The target is Regulatory protein, ArsR.

Target sequence: MDAITLLKCLGDSTRLRILLLTLEESELCVCELVEALELSQPKISRHLALMKTANLLNDRRQGQWIHYRINDALPKWALNIIDNAAEGYQEELAFDKARLAKMGDRPERVIKCCNND

Starting nanobody, numbered sequentially along the chain: EVQLVESGGRLVRTGGSLRLSCAASGFLSSSYAVGWFRQAPGKEREVVAAITLSGGTTWHADFVKGRFTISRDNAKNTVYLQMNSLKPEDTAVYYCAAELGRSIILDEDFYSYWGQGTQVTVSS

A model of the two together, with the target as the first chain:
């Protein structure tokens, strides 16, 4: 990870919202992000792929579902930039968080989201 | 690398008090959630309390009914569980766990980092 790669990723509103919501919730799946951000699944998935290629996110399989997390192997300076971005974006992030909260609590919201697709 | 070490578990009498400590090292940011879990013999592990290090938001399970209090000391990089009015049913191995996040985490499967556990035994 280098600073230009990180800053280029953060310089997009969709990727910033994905990153900071994932930091807030520790891990999220695609269906949670679709609901919270009110964007199409193809758009969310494309951004997730870019962020994974940039080593910002890791995925893990849990059963048949893929979950995304912040790569906690990132260097301390990179995590500090992400922390500061989270501090500065709290009011805007609250809207995404409110929409996510309407889905209910985990694990039920993930089960419902994926089963309805 | 995040490492957690619990301490303070011991034998205490019913009605007694005990403070558990979770000493953390290797936190790379302030955006961690920490939880206390317990597992009694023959039972599933259950969440007892949780805290966010970013904002100090706390959560406590109903079965501790205000008897337990989670807290943090940023200067010592330590999270505490104060346990008052202890009962024999509180006998368990207590674990602290941590995960990168800025909200309360109650699901143990979300936590990547776990301590080895500390035994609390409450005698009648």
């Amino acid at each position: 990870m280098d600073a230009i790669t990180l800053l280029k990723c953060l310089g997009d509103s969709t990727r910033l919202r994905i990153l900071l919501l994932t930091l807030e919730e520790s891990e999220l799946c695609v269906c949670e992000l679709v609901e919270a951000l009110e964007l199409s699944q193809p758009k969310i998935s494309r951004h997730l792929a870019l962020m994974k290629t940039a080593n910002l996110l890791n995925d893990r399989r849990q059963g048949q579902w893929i979950h995304y997390r912040i790569n906690d192997a990132l260097p301390k300076w990179a995590l500090n930039i992400i922390d500061n971005a989270a501090e500065g974006y709290q009011e805007e992030l609250a809207f995404d968080k409110a929409r996510l909260a309407k889905m209910g609590d985990r694990p039920e919201r993930v089960i419902k989201c994926c089963n309805n697709d | 690398e995040v490492q957690l070490v619990e301490s303070g578990g011991r034998l205490v009498r019913t009605g007694g008090s005990l403070r558990l400590s979770c000493a953390a090292s290797g936190f790379l940011s302030s955006s961690y959630a920490v939880g206390w879990f317990r597992q009694a013999p023959g039972k599933e592990r259950e969440v007892v309390a949780a805290i966010t290090l970013s904002g100090g938001t706390t959560w406590h399970a109903d079965f501790v009914k205000g008897r337990f209090t989670i807290s943090r000391d940023n200067a010592k990089n330590t999270v505490y569980l104060q346990m008052n009015s202890l009962k024999p049913e509180d006998t368990a191995v207590y674990y602290c766990a941590a995960e990168l996040g800025r909200s309360i985490i109650l699901d143990e499967d979300f936590y990547s980092y776990w301590g080895q556990g500390t035994q609390v035994t409450v005698s009648s």

Every structure and every effect on binding described here comes from a computer model of the interface, and none is measured.

Does binding survive L28Y intact? Yes, and it is predicted to improve. In the binder's CDR1, leucine rests against target L79, whereas tyrosine lies against target K76. An aromatic ring offers a broad face to the hydrocarbon part of a lysine, which may explain the gain. L28Y joins the baseline, the best design so far, on which each new step is made.

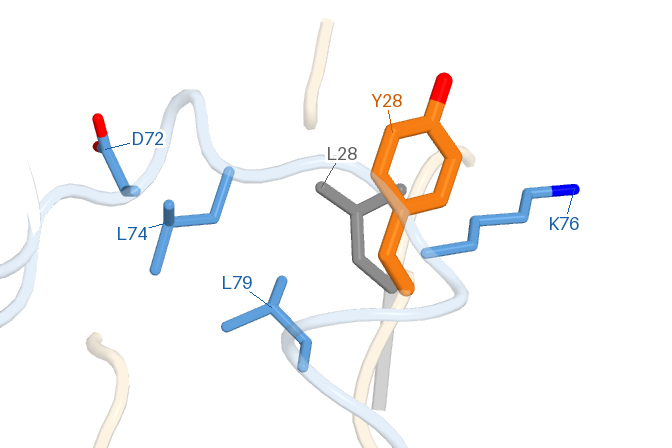
Binder edit L28Y, with the old side chain in gray, the new one in orange, and target D72, L74, K76 and L79 in blue. Only one of the repeated predictions is pictured each time, with dashes for its possible hydrogen bonds; the description keeps to bonds found in a majority of the models.

Does I105T make the binder–target association less stable? Yes, the modelled association becomes less stable. Isoleucine at this CDR3 position only grazes target S26, and threonine makes no lasting contact. So light a touch hardly explains the loss, though the larger nonpolar side chain may also support the loop. The baseline keeps I105.

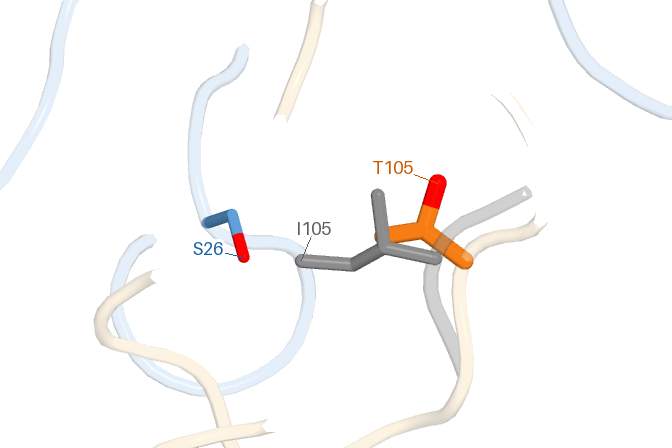
Binder edit I105T beside target S26.

May I ask whether E99F is bad news for binding? No, the prediction is good news. This CDR3 glutamate forms a salt bridge with target R69, while phenylalanine merely brushes target S26 and R69. Nearby, the backbones of binder R102 and S103 gain hydrogen bonds to target S26, and S103 settles against target E25. In exchange, binder L100 loses its contact with target L23 and its backbone bond to S26, and binder S30 loses its backbone bond to target D83. The benefit plausibly comes from the loop reseating, more than from the ring's own contacts. E99F is carried forward.

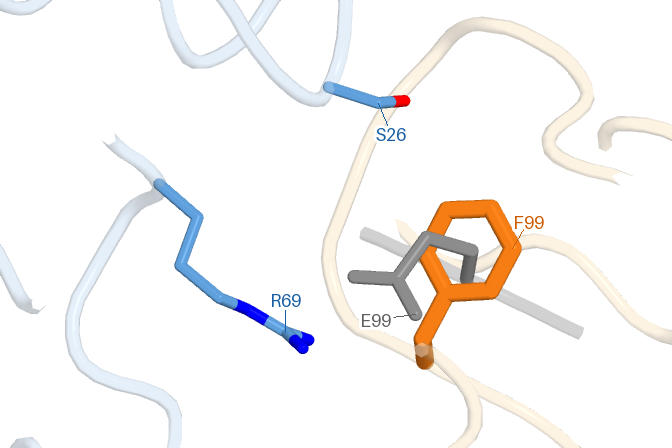
Binder edit E99F with target S26 and R69.

How is the thermodynamic favourability of binding affected by Y113E? It is computed to go down. The tyrosine, at the end of CDR3, hydrogen bonds to the backbone of target D72, and glutamate finds no steady partner. It is shorter, and its negative charge is probably unwelcome near an aspartate. Y113 stays.

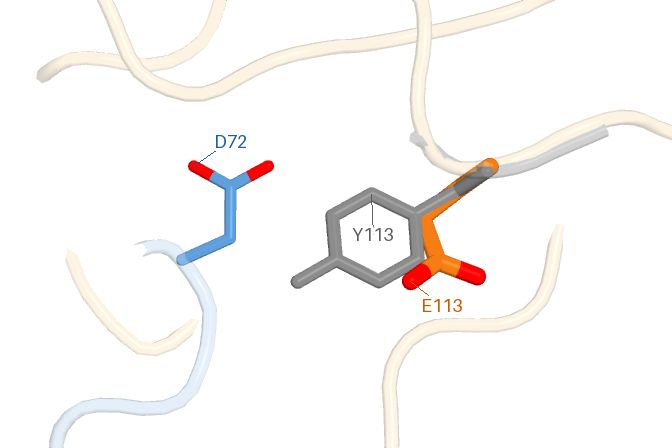
Binder edit Y113E beside target D72.

Does binding come through R102Y intact? No, it is predicted to weaken. This CDR3 arginine lies along target L23 and E24, bonds through its backbone to target L23 and S26, and forms a salt bridge with E24. Tyrosine preserves the packing and backbone bonds, but trades the salt bridge for a hydrogen bond to target D83. Binder L100 and Y113 also gain contacts with target D72, yet the charge pair seems to be worth more than these additions. The baseline keeps R102.

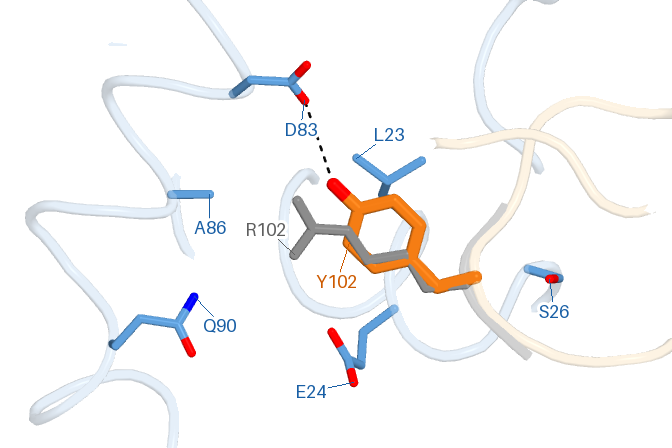
Binder edit R102Y among target L23, E24, S26 and D83.

Does L100M make the association less stable? No, predicted stability is about the same. Leucine in CDR3 sits against target I70. The longer, more flexible methionine instead reaches target L23, D72 and L79 and adds a backbone hydrogen bond to D72, which binder Y113 now leans on too. Either nonpolar side chain appears to suit this largely hydrophobic patch, and the extra contacts bring no clear gain. L100 remains.

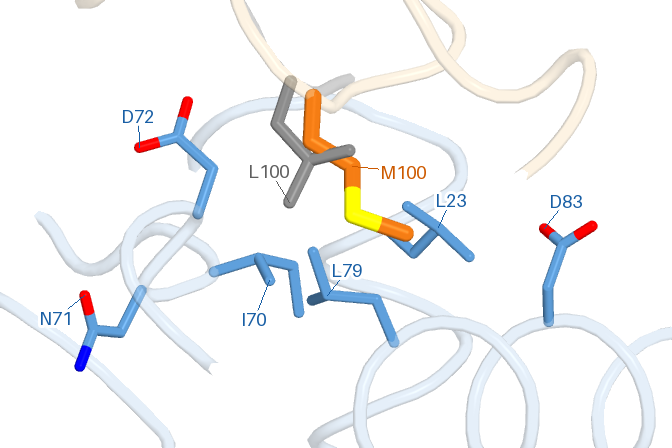
Binder edit L100M with target L23, I70, D72 and L79.

Is I105W bad news for binding? Yes, in the model it is very bad news. Isoleucine now rests against target S26, whereas tryptophan contacts target R106. Binder Y113 gains contact with target D72, but the salt bridge between binder D107 and target R60 disappears. The bulky ring probably displaces this stretch of CDR3 at the expense of that charge pair. The baseline is unchanged.

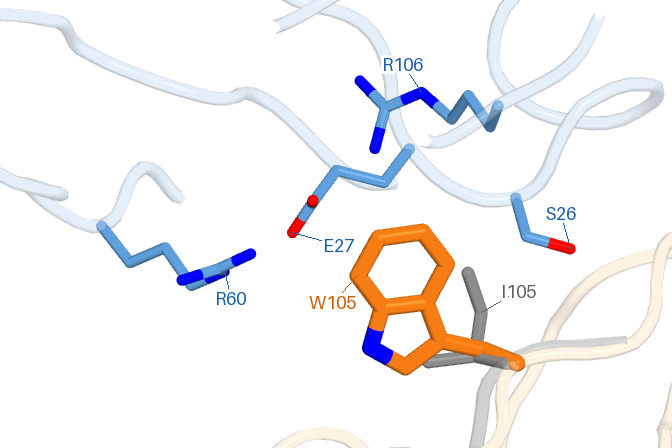
Binder edit I105W with target S26, E27, R60 and R106.

What does R102F do to the thermodynamic favourability of binding? The predicted favourability falls sharply. Phenylalanine retains the packing against target L23 and E24 and the backbone hydrogen bonds, but cannot form the salt bridge with E24. It also lacks the hydroxyl that lets tyrosine bond to target D83, which may be why this loss is larger. New contacts from binder Y28 to target D83 and from binder F99 to target S26 do not make up for it, so arginine stays.

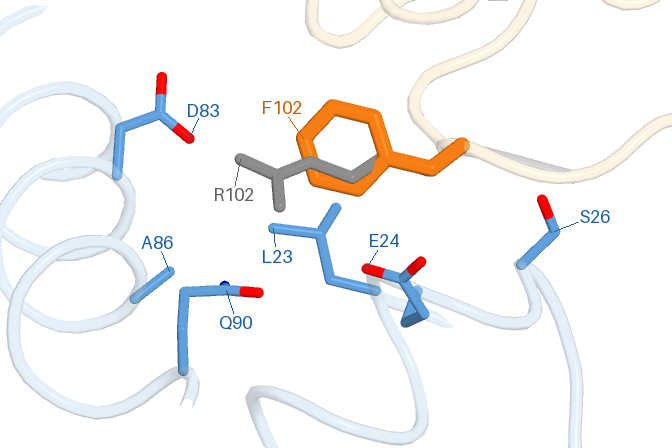
Binder edit R102F among target L23, E24, S26 and D83.

Does binding survive S29Y? Yes, it is predicted to stay essentially intact. The CDR1 serine hydrogen bonds to target D83, and tyrosine holds no stable contact with the target. That bond therefore looks dispensable, perhaps because water can readily replace an exposed polar contact. With nothing gained, the baseline keeps S29.

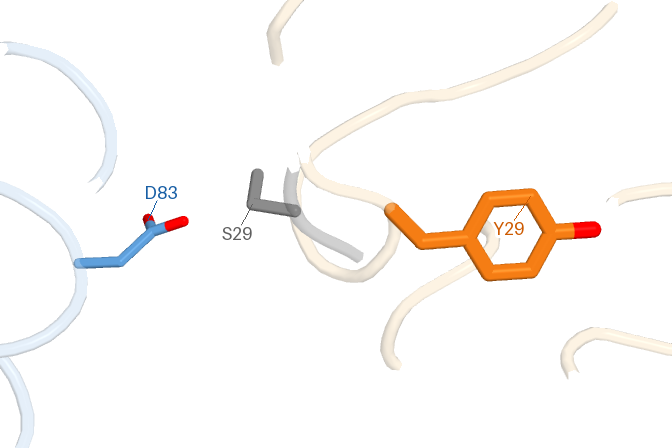
Binder edit S29Y beside target D83.

Does F110I destabilise the association? No, computed stability is about the same. This CDR3 phenylalanine covers target S26, E27 and R69, and its backbone hydrogen bonds to R69. Isoleucine gives up only S26, which binder F99 now contacts more closely. Meanwhile, binder L100 meets target D72, and binder D107 bonds to target Q62. A nonpolar side chain without a ring appears sufficient here, but it offers no advantage, and F110 remains.

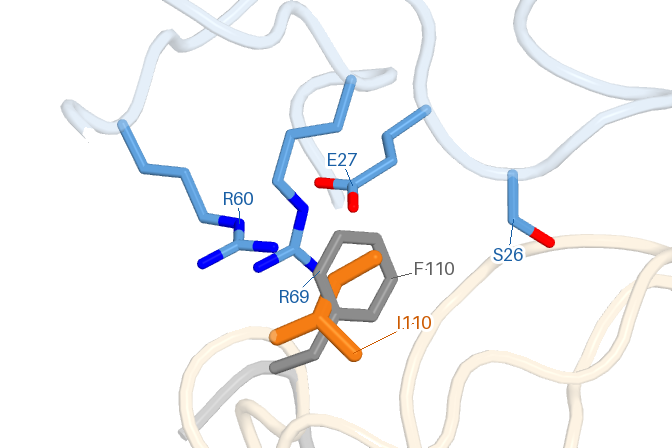
Binder edit F110I with target S26, E27, R60 and R69.

Might R102P be bad news for binding? Yes, the prediction is very bad news. Arginine holds target L23, E24 and S26 through its side chain and backbone, but with proline the model cannot place the binder reliably, so there are no new contacts to interpret. Proline removes the charge, lacks a backbone amide hydrogen and restricts the loop's shape, any of which could undo this part of CDR3. The edit is dropped.

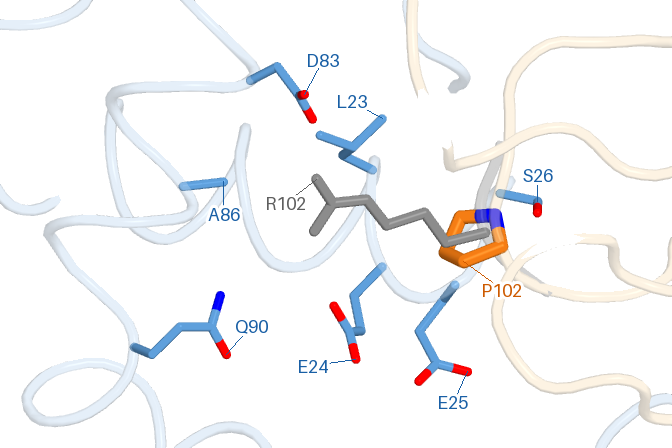
Binder edit R102P with target L23, E24, E25 and S26.

How does the favourability of binding respond to F110Y? It is predicted to go down. Tyrosine keeps the contacts with target E27 and R69, loses target S26, reaches target R60, and hydrogen bonds to E27 and R60. Binder F99, L100 and Y113 gain packing as well, so the contacts do not readily explain the result. One possibility is that stripping water from the hydroxyl and its charged partners costs more than the new bonds return. The baseline keeps F110.

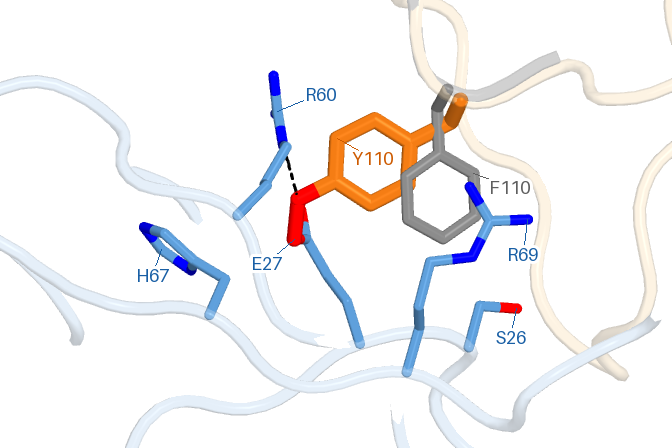
Binder edit F110Y with target S26, E27, R60, H67 and R69.

Does binding survive D107S intact? No, it is predicted to weaken greatly. This CDR3 aspartate forms the salt bridge with target R60, while the short, neutral serine makes no lasting contact. The same bridge disappears with I105W, also with a large loss, and together these steps suggest that it is an important anchor. D107 stays.

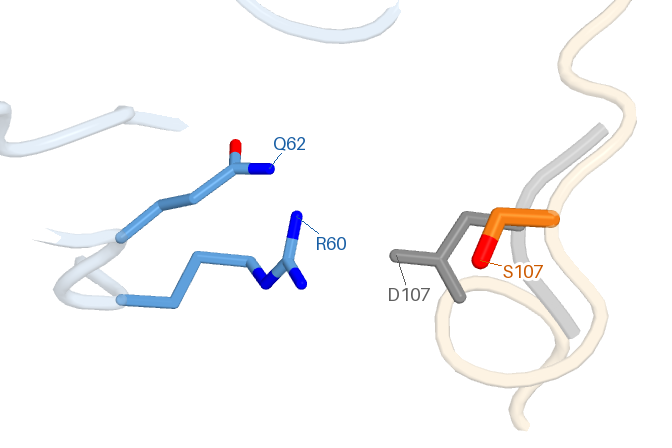
Binder edit D107S with target R60 and Q62.

Does Y28F make the association less stable? No, the modelled association becomes more stable. Without its hydroxyl, the CDR1 ring leaves target K76 and lies across L79, N80 and D83 on a target helix, while binder L100 gains contact with target D72. Phenylalanine seems to combine the hydrophobic character of the original leucine with the breadth of tyrosine, letting it cover more of the helix. Y28F enters the baseline.

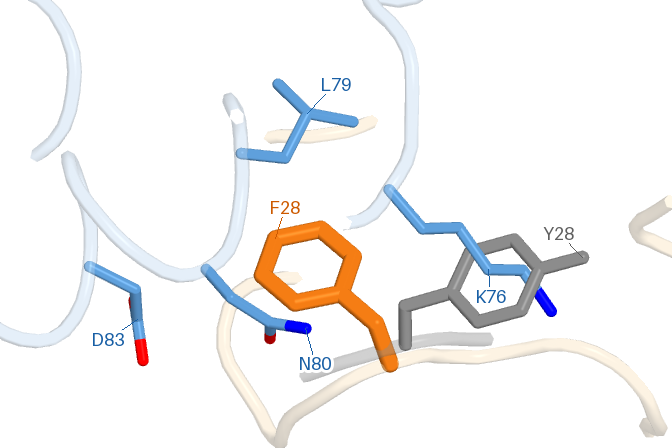
Binder edit Y28F with target K76, L79, N80 and D83.

With F28 now in the binder, may I ask whether F110Y is bad news? Yes, it is again bad news for predicted binding. Tyrosine hydrogen bonds to target E27 and lies against E27 and R60. It keeps the backbone bond to target R69 but loses phenylalanine's packing against target S26 and R69. The same outcome on both baselines suggests that the hydroxyl is a poor fit even when it finds a partner. F110 is retained.

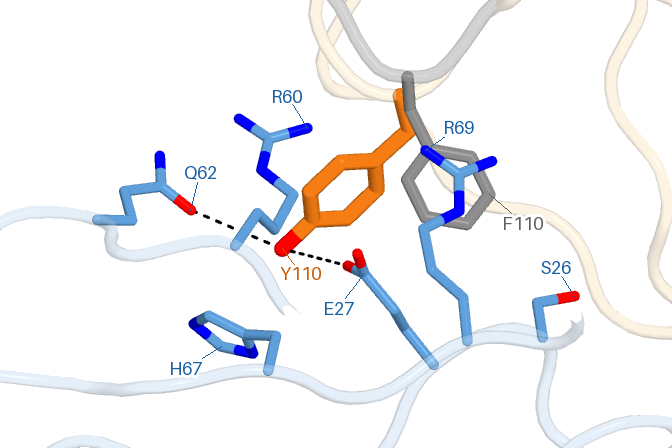
Binder edit F110Y with target S26, E27, R60, Q62 and R69.

How is the thermodynamic favourability of binding affected by L100E? It is computed to drop steeply. In this baseline, leucine nestles among target L23, I70 and D72, whereas the glutamate variant has no trustworthy docked position. A likely reason is that a carboxylate would have to shed water beside hydrophobic residues and an aspartate, a cost that the uncharged methionine avoids. The baseline keeps L100.

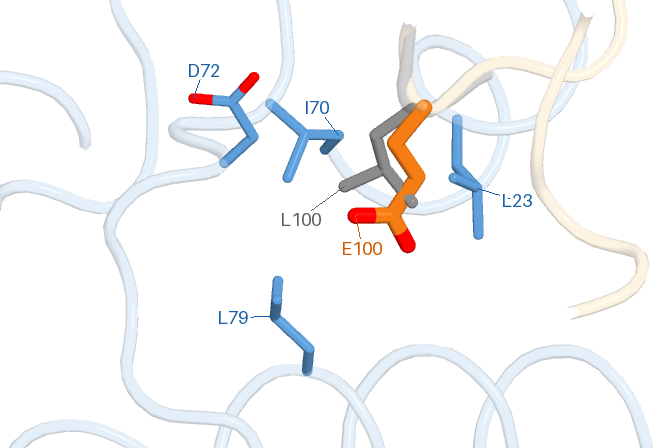
Binder edit L100E, laid onto the earlier design's pose, with target L23, I70, D72 and L79.

Does binding come through S103L intact? No, it is predicted to become much weaker. This CDR3 serine hydrogen bonds to the backbone of target E24 through both its own backbone and its hydroxyl. Leucine keeps the contact with target E25 and the backbone bond to target S26, but the bonds to E24 vanish, and binder F28 loses touch with target N80. A small polar side chain probably lets the loop draw close to the end of the target helix in a way that leucine cannot. S103 stays.

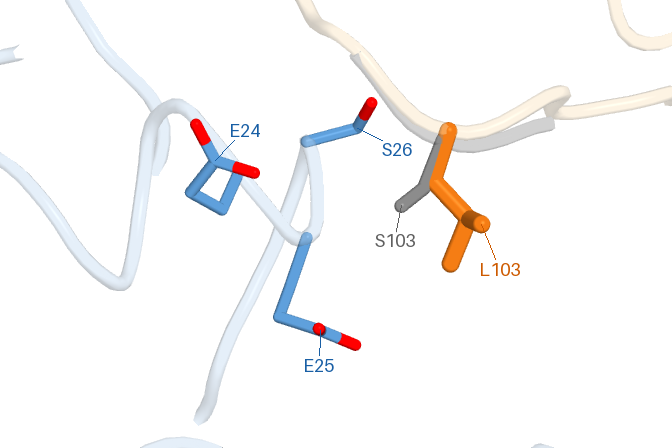
Binder edit S103L with target E24, E25 and S26.

The best design overall carries L28F, reached by way of tyrosine, and E99F, and it is predicted to bind far better than the start, with a confidently modelled interface.

Final sequence: EVQLVESGGRLVRTGGSLRLSCAASGFFSSSYAVGWFRQAPGKEREVVAAITLSGGTTWHADFVKGRFTISRDNAKNTVYLQMNSLKPEDTAVYYCAAFLGRSIILDEDFYSYWGQGTQVTVSS

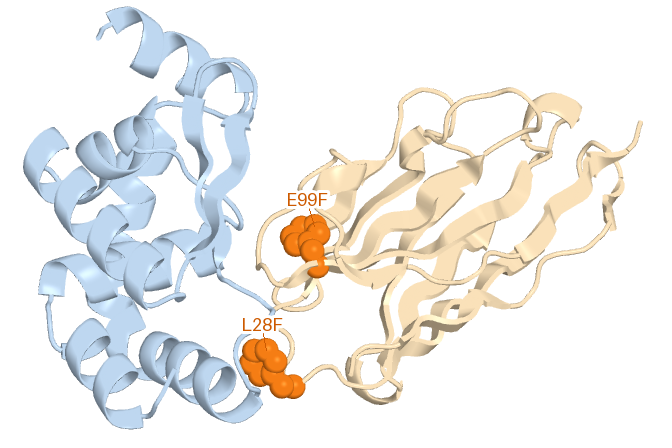
The whole final complex, with the target in pale blue, the binder in pale orange, and the side chains that differ from the start as orange spheres.

What, then, does this target want from a binder? The predictions favour a CDR3 anchored by complementary charges, with arginine at 102 facing target E24 and aspartate at 107 facing target R60. They also favour a small hydrogen-bonding serine at 103, where the loop runs close along target L23 to S26.

Around these anchors, the predictions favour nonpolar side chains of suitable size: phenylalanine at binder position 28 against the target helix bearing L79, leucine or methionine at 100, isoleucine at 105, and phenylalanine or isoleucine at 110. Binder position 99 does better with phenylalanine than with glutamate, apparently through its effect on the loop. Tyrosine is preferred to glutamate at 113, while 29 accepts serine or tyrosine.

In the binder, the predictions argue against glutamate at 100, aromatic residues or proline at 102, leucine at 103, threonine or tryptophan at 105, loss of the charge at 107, and tyrosine's hydroxyl at 110. Extra contacts alone do not reliably improve predicted binding to this target, so each edit has to be weighed by what it displaces as well as by what it adds.